Client: What surface of the target, a bacterial DUF2835 domain-containing protein, does this nanobody cover?
Target: MPHYEFRLAISPEQYLAYYKGTIKQVIVTCDNGQRLQFPAALLRQFVSQHGIQGNFELQCDEQGRNATLIRRR
Starting nanobody: EVQLVESGGGLVRAGGSLRLSCAASLRTSSDTVLILGWFRQDPGKEREFVAAILSSSDVTSYPDSVKGRFTISKDNARNAVYLQMNNLKPEDTAVYYCAVMVLGRGPSDDFDYWGQGTQVTVSS

Modelled complex:
Amino acid sequence: MPHYEFRLAISPEQYLAYYKGTIKQVIVTCDNGQRLQFPAALLRQFVSQHGIQGNFELQCDEQGRNATLIRRR
Amino acid sequence: EVQLVESGGGLVRAGGSLRLSCAASLRTSSDTVLILGWFRQDPGKEREFVAAILSSSDVTSYPDSVKGRFTISKDNARNAVYLQMNNLKPEDTAVYYCAVMVLGRGPSDDFDYWGQGTQVTVSS
Repeated sequence: MPHYEFRLAISPEQYLAYYKGTIKQVIVTCDNGQRLQFPAALLRQFVSQHGIQGNFELQCDEQGRNATLIRRR
Repeated sequence: EVQLVESGGGLVRAGGSLRLSCAASLRTSSDTVLILGWFRQDPGKEREFVAAILSSSDVTSYPDSVKGRFTISKDNARNAVYLQMNNLKPEDTAVYYCAVMVLGRGPSDDFDYWGQGTQVTVSS
């Protein structure tokens, strides 16, 4: 199962920007240097008053579908 | 159960101003962050984003079409959200909806709660 690891430090202000228009995708640079794009909706569950902070893993099937985002330590 | 009730719509001449209000009844913890927003829609057209504000701060967002003319605000003591609309133009004519997204919950692009809408009509 493909998985991608990356760090996030998204302010609440940056998160709000996903809802002002047509931008609904997040682009991150994984720990291995790859660029990864995924729906902003996956981040919604991790938002707090301090935004989104921490280390994350994205898991998907071999076609890049059915993505699951998991907070790591 | 969340109820959103808009008020303040009406008929106004071009160049005029209106202030929309949205009374919200929300049951959330103090740690919950909300996106409070206004949208508008003309018959036969797609719904258009107008303004948003975070519940936890004064951070706002607007599309270019209304920036500088419209201001979203909130009043925590009254559980209310407002949209001040200045220098109104005929193209601002639409049904205006307030909406709430509850953050910190499962993945979704959709706002969770919507009001019934209030009509704003701007005559030339």

Consultant: It covers two helical stretches, around target Leu16 and Arg44, and the loop running to Gln49. Numbering is sequential along each chain, with no antibody scheme. Every structure here, and every gain, loss or lack of change, is a computational estimate rather than a measurement.

Client: The first step is L54A, V102I and D110T. Binder Leu54 rests against target Pro12 and Leu16, while Val102 and Asp110 have backbone hydrogen bonds with target Arg44. What happens?

Consultant: This is predicted to be damaging, and no reliable binding arrangement emerges. Alanine may leave a hydrophobic gap, though the three effects cannot be separated. The starting sequence remains the working design.

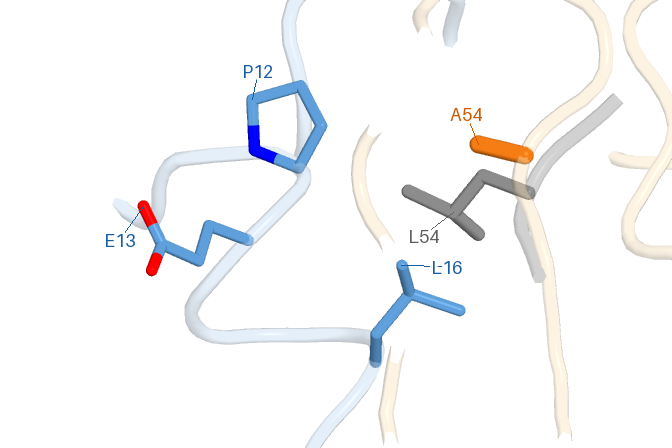
L54A beside target Pro12, Glu13 and Leu16, with the old side chain gray, the new one orange and target residues blue. These views use one predicted model apiece and draw its polar contacts as dashes; the text counts only contacts that most of the models share.

Client: What about D109M and D112H in CDR3? Asp109 grazes target Tyr19, Lys24 and Ala41; Asp112 forms a salt bridge with target Arg44.

Consultant: The predicted effect is negative, with the binder's placement uncertain. Losing the charge that pairs with arginine is a plausible cause. Both aspartates stay.

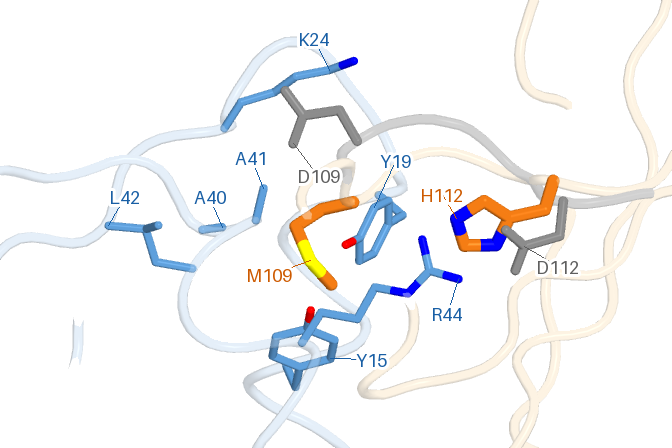
D109M and D112H, laid onto the earlier pose, near target Tyr19, Lys24 and Arg44.

Client: Next come V33L, V59S and D110E. Val33 meets target Ser48 and Gln49, Val59 meets target Glu13, and Asp110 has that backbone bond with Arg44.

Consultant: These are predicted to be advantageous and enter the working design. Leu33 touches target Pro12 and Ser48, while Ser59 and Glu110 keep the old contacts. Binder Leu54 and Ser57 also engage Glu13. Leucine's longer reach and a polar neighbor for glutamate may both help.

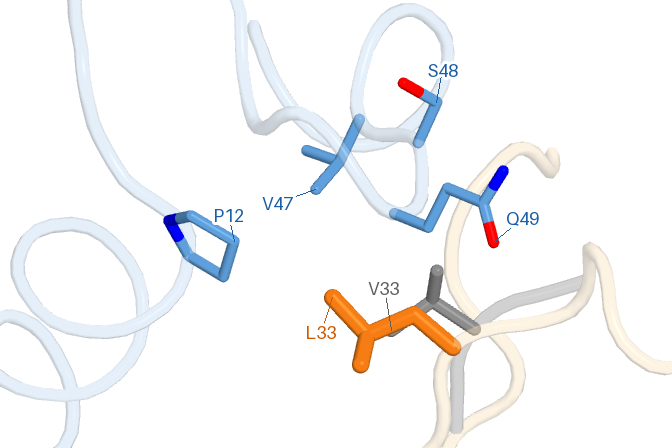
V33L among target Pro12, Val47, Ser48 and Gln49.

Client: And T60Y, G106Y and D109W? The old residues only brush the target: Thr60 at Leu16, Gly106 at Arg44 and Gln45, Asp109 around Tyr19.

Consultant: The set is predicted to be damaging and is dropped. Trp109 lies against target Tyr18, Tyr19, Lys24 and Ala41, while both new tyrosines remain peripheral. The added contact does not explain the result.

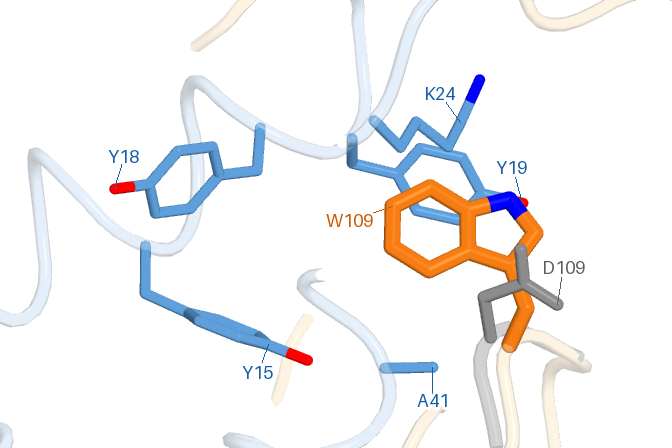
D109W near target Tyr18, Tyr19, Lys24 and Ala41.

Client: How do G106A, P107I and D109A fare? Pro107 sits against target Leu42, and the other two make only light contact.

Consultant: Their predicted effect is negative, so none is kept. Ile107 contacts target Gln45 instead, and binder Arg105 loses its backbone bond to that residue. Replacing glycine and proline together may reshape CDR3.

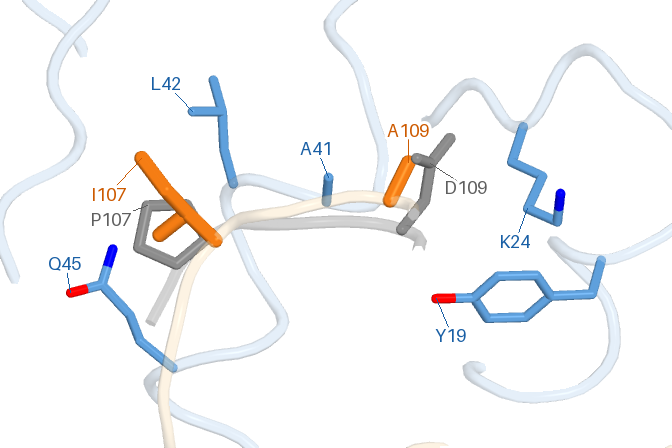
P107I and D109A near target Ala41, Leu42 and Gln45.

Client: Consider S57Y, S61E and V102I. Ser57 hydrogen-bonds to target Glu13, Ser61 touches target Leu16 and bonds to Tyr19's backbone, and Val102's backbone binds Arg44.

Consultant: The predicted effect is positive, and all three join the working design. Tyr57 leans on target Pro12 and bonds to Gln49's backbone, and binder Ser56 also bonds to Gln49. Glu61 lies along target Leu16 and Ala17, and Ile102 keeps the backbone bond. Tyrosine's ring and hydroxyl may help by bridging helix and loop.

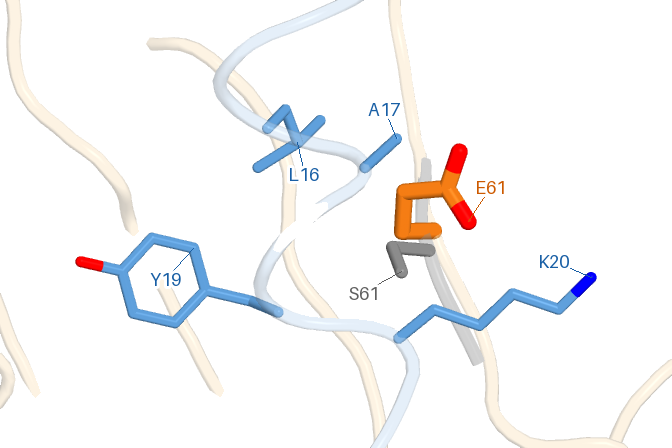
S61E beside target Leu16, Ala17, Tyr19 and Lys20.

Client: What of L33K, L103T and S108G? Leu33 now contacts target Ser48 and Gln49, Leu103 nestles against target Tyr15 and Val47, and Ser108 has a backbone bond with Arg44.

Consultant: They are predicted to be severely damaging and are discarded. Lys33 and Thr103 scarcely reach the target, and Gly108 bonds to target Ala41 instead. Binder Ile35 and Leu54 also lose contacts. Two polar replacements probably weaken the hydrophobic center.

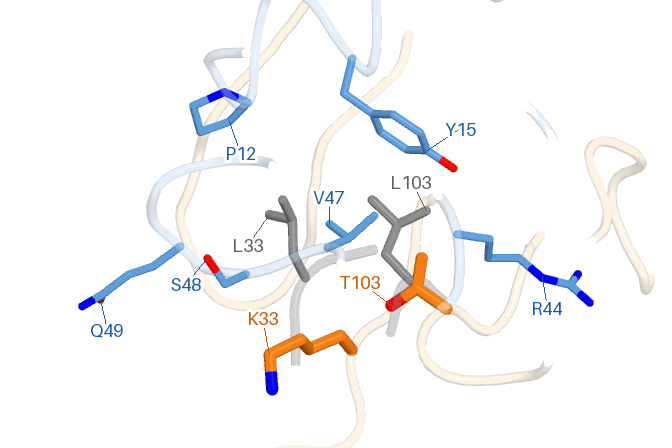
L33K and L103T near target Tyr15, Val47 and Ser48.

Client: Then Y57R, M101L and I102V? Tyr57 spans target Pro12 and Gln49, Met101 lies against target Tyr19 and Arg44, and Ile102 binds Arg44 through its backbone.

Consultant: The predicted effect is negative, leaving the working design unchanged. Those contacts survive, and Arg57 adds a salt bridge to target Glu13, but binder Gly104 loses its backbone bond with target Val47. A small shift in CDR3 could outweigh the new charge pair.

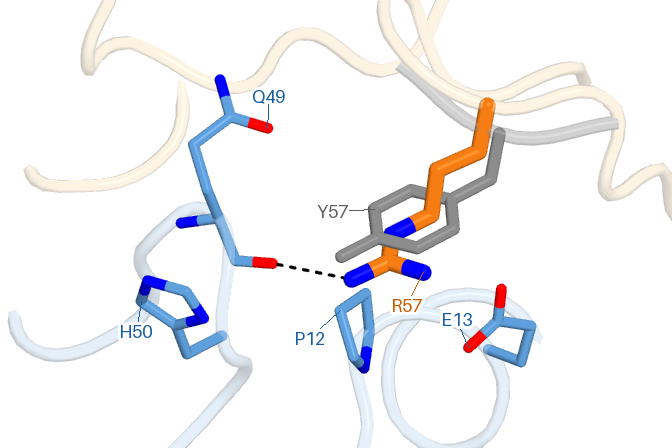
Y57R near target Pro12, Glu13 and Gln49.

Client: Take L54M, S59A and R105K. Leu54 covers target Pro12 and Leu16, Ser59 hydrogen-bonds to target Glu13, and Arg105 shares a backbone bond with target Gln45.

Consultant: This step is predicted to be damaging and is set aside. Met54 keeps both partners, but Ala59 cannot make the hydroxyl's bond, and Lys105 brings positive charge close to target Arg44. Several contacts with target Gln49 also vanish. Any of these could contribute.

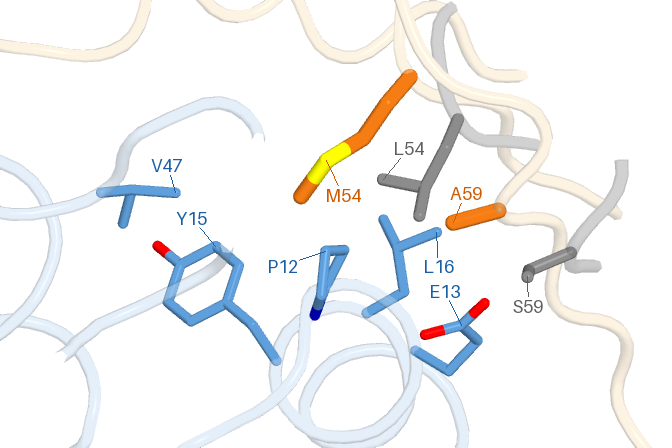
L54M and S59A beside target Pro12, Glu13 and Leu16.

Client: How about M101W, I102Q and P107F? Met101 contacts target Tyr19 and Arg44, Ile102 bonds to Arg44, and Pro107 touches target Leu42.

Consultant: The predicted effect is strongly negative, and no dependable complex is modelled. Two large rings may crowd CDR3 against the target. Nothing carries forward.

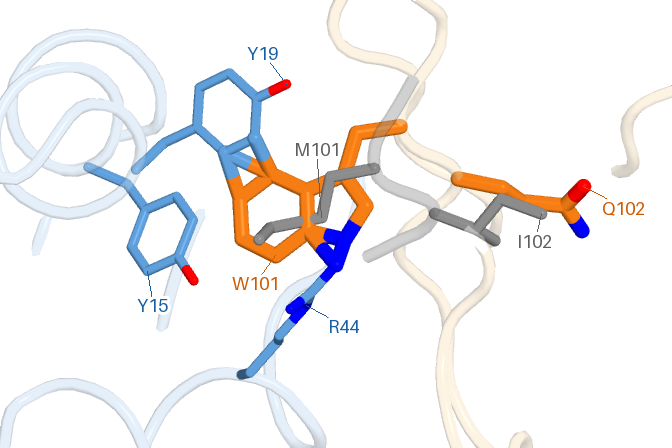
M101W and I102Q near target Tyr15, Tyr19 and Arg44.

Client: And L54I, M101Q and S108Y? Leu54 sits on target Pro12 and Leu16, Met101 on Tyr19 and Arg44, and Ser108 has its backbone bond with Arg44.

Consultant: These are predicted to be very damaging and are rejected. The binder's position is unresolved, so I can only suspect that altered shape and polarity disturb both contact patches.

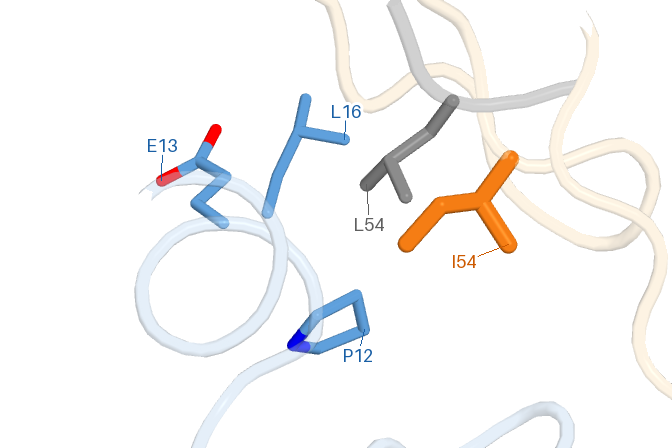
L54I beside target Pro12, Glu13 and Leu16.

Client: Suppose L54I comes with L33E instead. Leu54 has those same partners, and Leu33 meets target Ser48 and Gln49.

Consultant: The predicted effect is sharply negative, so both leucines stay. The replacements keep those contacts, although binder Ser56 loses its bond to Gln49. Glutamate may be costly to bury, or isoleucine's earlier branch may fit poorly.

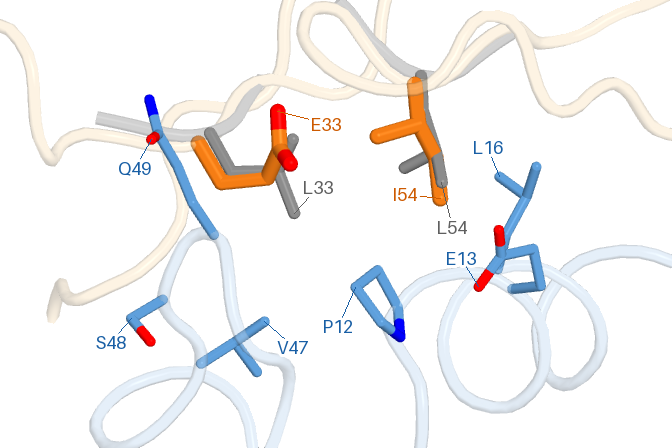
L54I and L33E near target Pro12, Leu16, Ser48 and Gln49.

Client: What do T32P and P107S do? Thr32 in CDR1 has a backbone bond with target Gln49, and Pro107 rests on target Leu42.

Consultant: The pair is predicted to be advantageous and updates the working design. Pro32 keeps the bond, while Ser107 only skims the target. Binder Leu33 regains target Pro12, and Arg105 gains a backbone bond with Arg44, though some contacts elsewhere disappear. Proline may steady CDR1 while serine lets CDR3 settle.

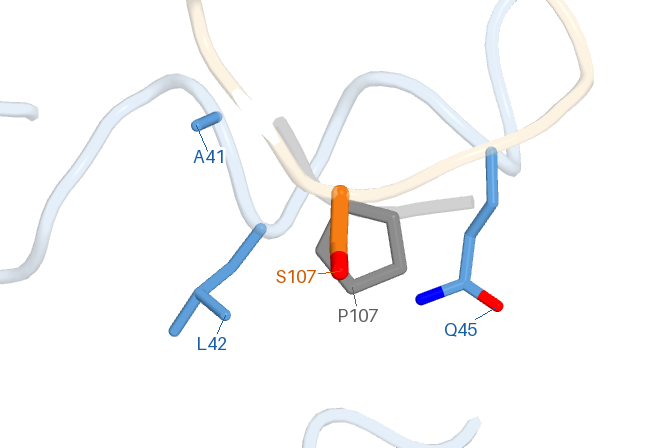
P107S near target Ala41, Leu42 and Gln45.

Client: Next are T60N and L103I. Thr60 grazes target Leu16, and Leu103 fits against target Tyr15 and Val47.

Consultant: They are predicted to be highly damaging, with no trustworthy docking, and are dropped. Isoleucine, like threonine earlier, branches close to the backbone and may not fill leucine's space. Asn60 could also matter.

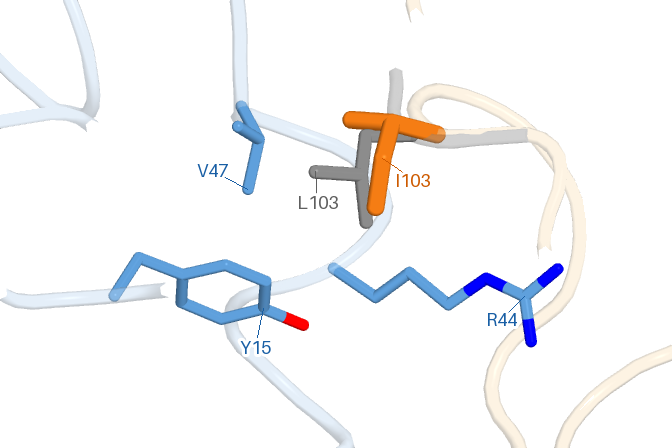
L103I near target Tyr15, Arg44 and Val47.

Client: What about the reversions Y57S and S107P? Tyr57 links target Pro12 and Gln49, while Ser107 lightly touches target Ala41, Leu42 and Arg44.

Consultant: Their predicted effect is negative, so the working design stands. Ser57 recovers its bond to target Glu13 and Pro107 its contact with Leu42, but binder Pro32 and Ser56 lose their bonds to Gln49. Tyrosine may support that whole network.

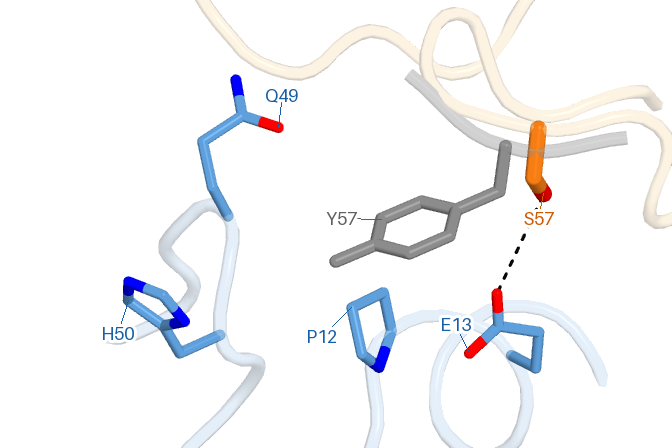
Y57S near target Pro12, Glu13 and Gln49.

Client: Now I35F, G104Q and S107I. Ile35 lies against target Leu16 and Tyr19, Gly104 makes backbone bonds with target Arg44 and Val47, and Ser107 is peripheral.

Consultant: The step is predicted to be severely damaging and is abandoned. No convincing complex forms. Phenylalanine may overfill the hydrophobic patch, and glutamine may obstruct the close approach that glycine allows.

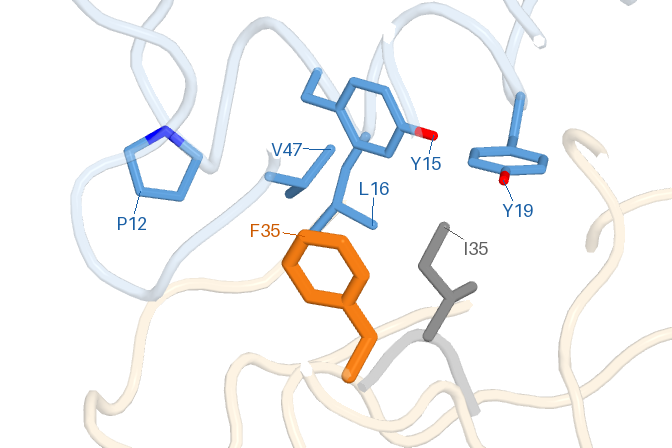
I35F near target Tyr15, Leu16 and Tyr19.

Client: And S56K with S59T? Ser56 hydrogen-bonds to target Gln49, and Ser59 touches target Glu13.

Consultant: The predicted effect is negative, and both serines remain. Thr59 adds contact with target Leu16, but Lys56 touches Gln49 without bonding, and binder Pro32 and Leu33 lose their hold on it. The long lysine may displace CDR1.

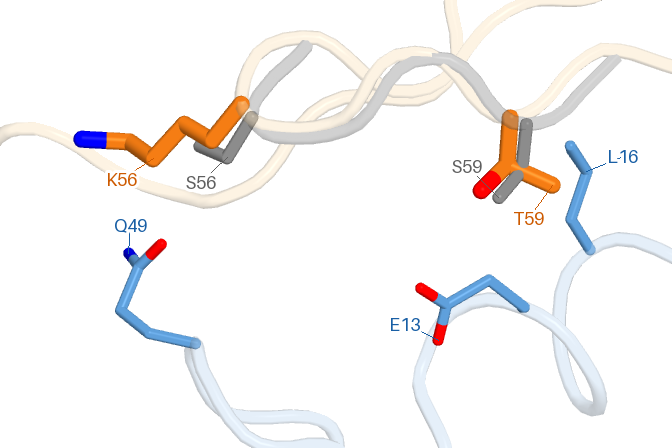
S59T and S56K near target Glu13, Leu16 and Gln49.

Client: How do L54T, R105K and G106D fare? Leu54 covers target Pro12 and Leu16, while Arg105 and Gly106 have backbone bonds with target Arg44 and Gln45, respectively.

Consultant: They are predicted to be very damaging and are not adopted. The binding geometry is uncertain, but threonine offers less hydrophobic surface, and aspartate may strain a turn that suits glycine.

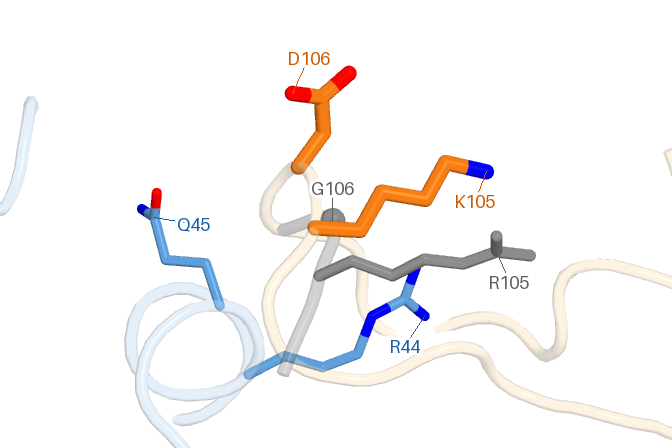
G106D and R105K beside target Arg44 and Gln45.

Client: Which design comes out best, and what does this target want?

Consultant: The best carries T32P, V33L, S57Y, V59S, S61E, V102I, P107S and D110E. It is predicted to be far better than the start, with moderate confidence in its interface.
Final nanobody: EVQLVESGGGLVRAGGSLRLSCAASLRTSSDPLLILGWFRQDPGKEREFVAAILSSYDSTEYPDSVKGRFTISKDNARNAVYLQMNNLKPEDTAVYYCAVMILGRGSSDEFDYWGQGTQVTVSS

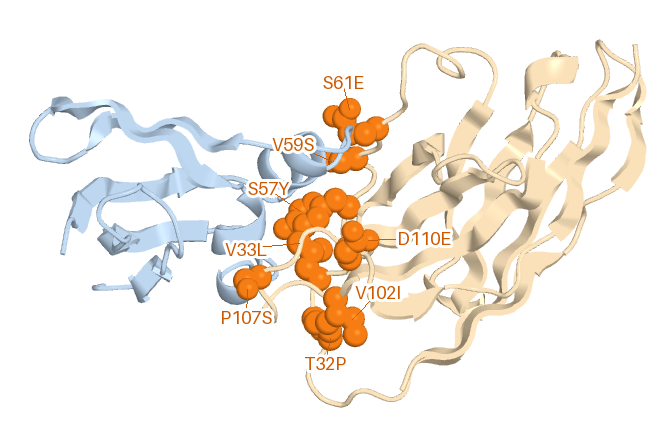
The final complex, with the target pale blue, the binder pale orange and side chains that differ from the start as orange spheres.

Consultant: Mutations always come in groups here, so individual preferences are inferences. The predictions favor closely fitting hydrophobic side chains, binder Leu33, Ile35, Leu54, Met101 and Leu103, over target Pro12, Tyr15, Leu16, Tyr19 and their neighbors. Around target Gln49 they favor hydrogen bonds from binder Ser56, Tyr57 and the CDR1 backbone. Target Arg44 is best met by CDR3 backbone bonds and an acid at binder 112, with glycines kept at 104 and 106.

They disfavor charge at binder 33, bulky hydrophobic residues at 107, and replacing Leu54 or Leu103, even with isoleucine. An extra contact or salt bridge does not by itself mean stronger predicted binding.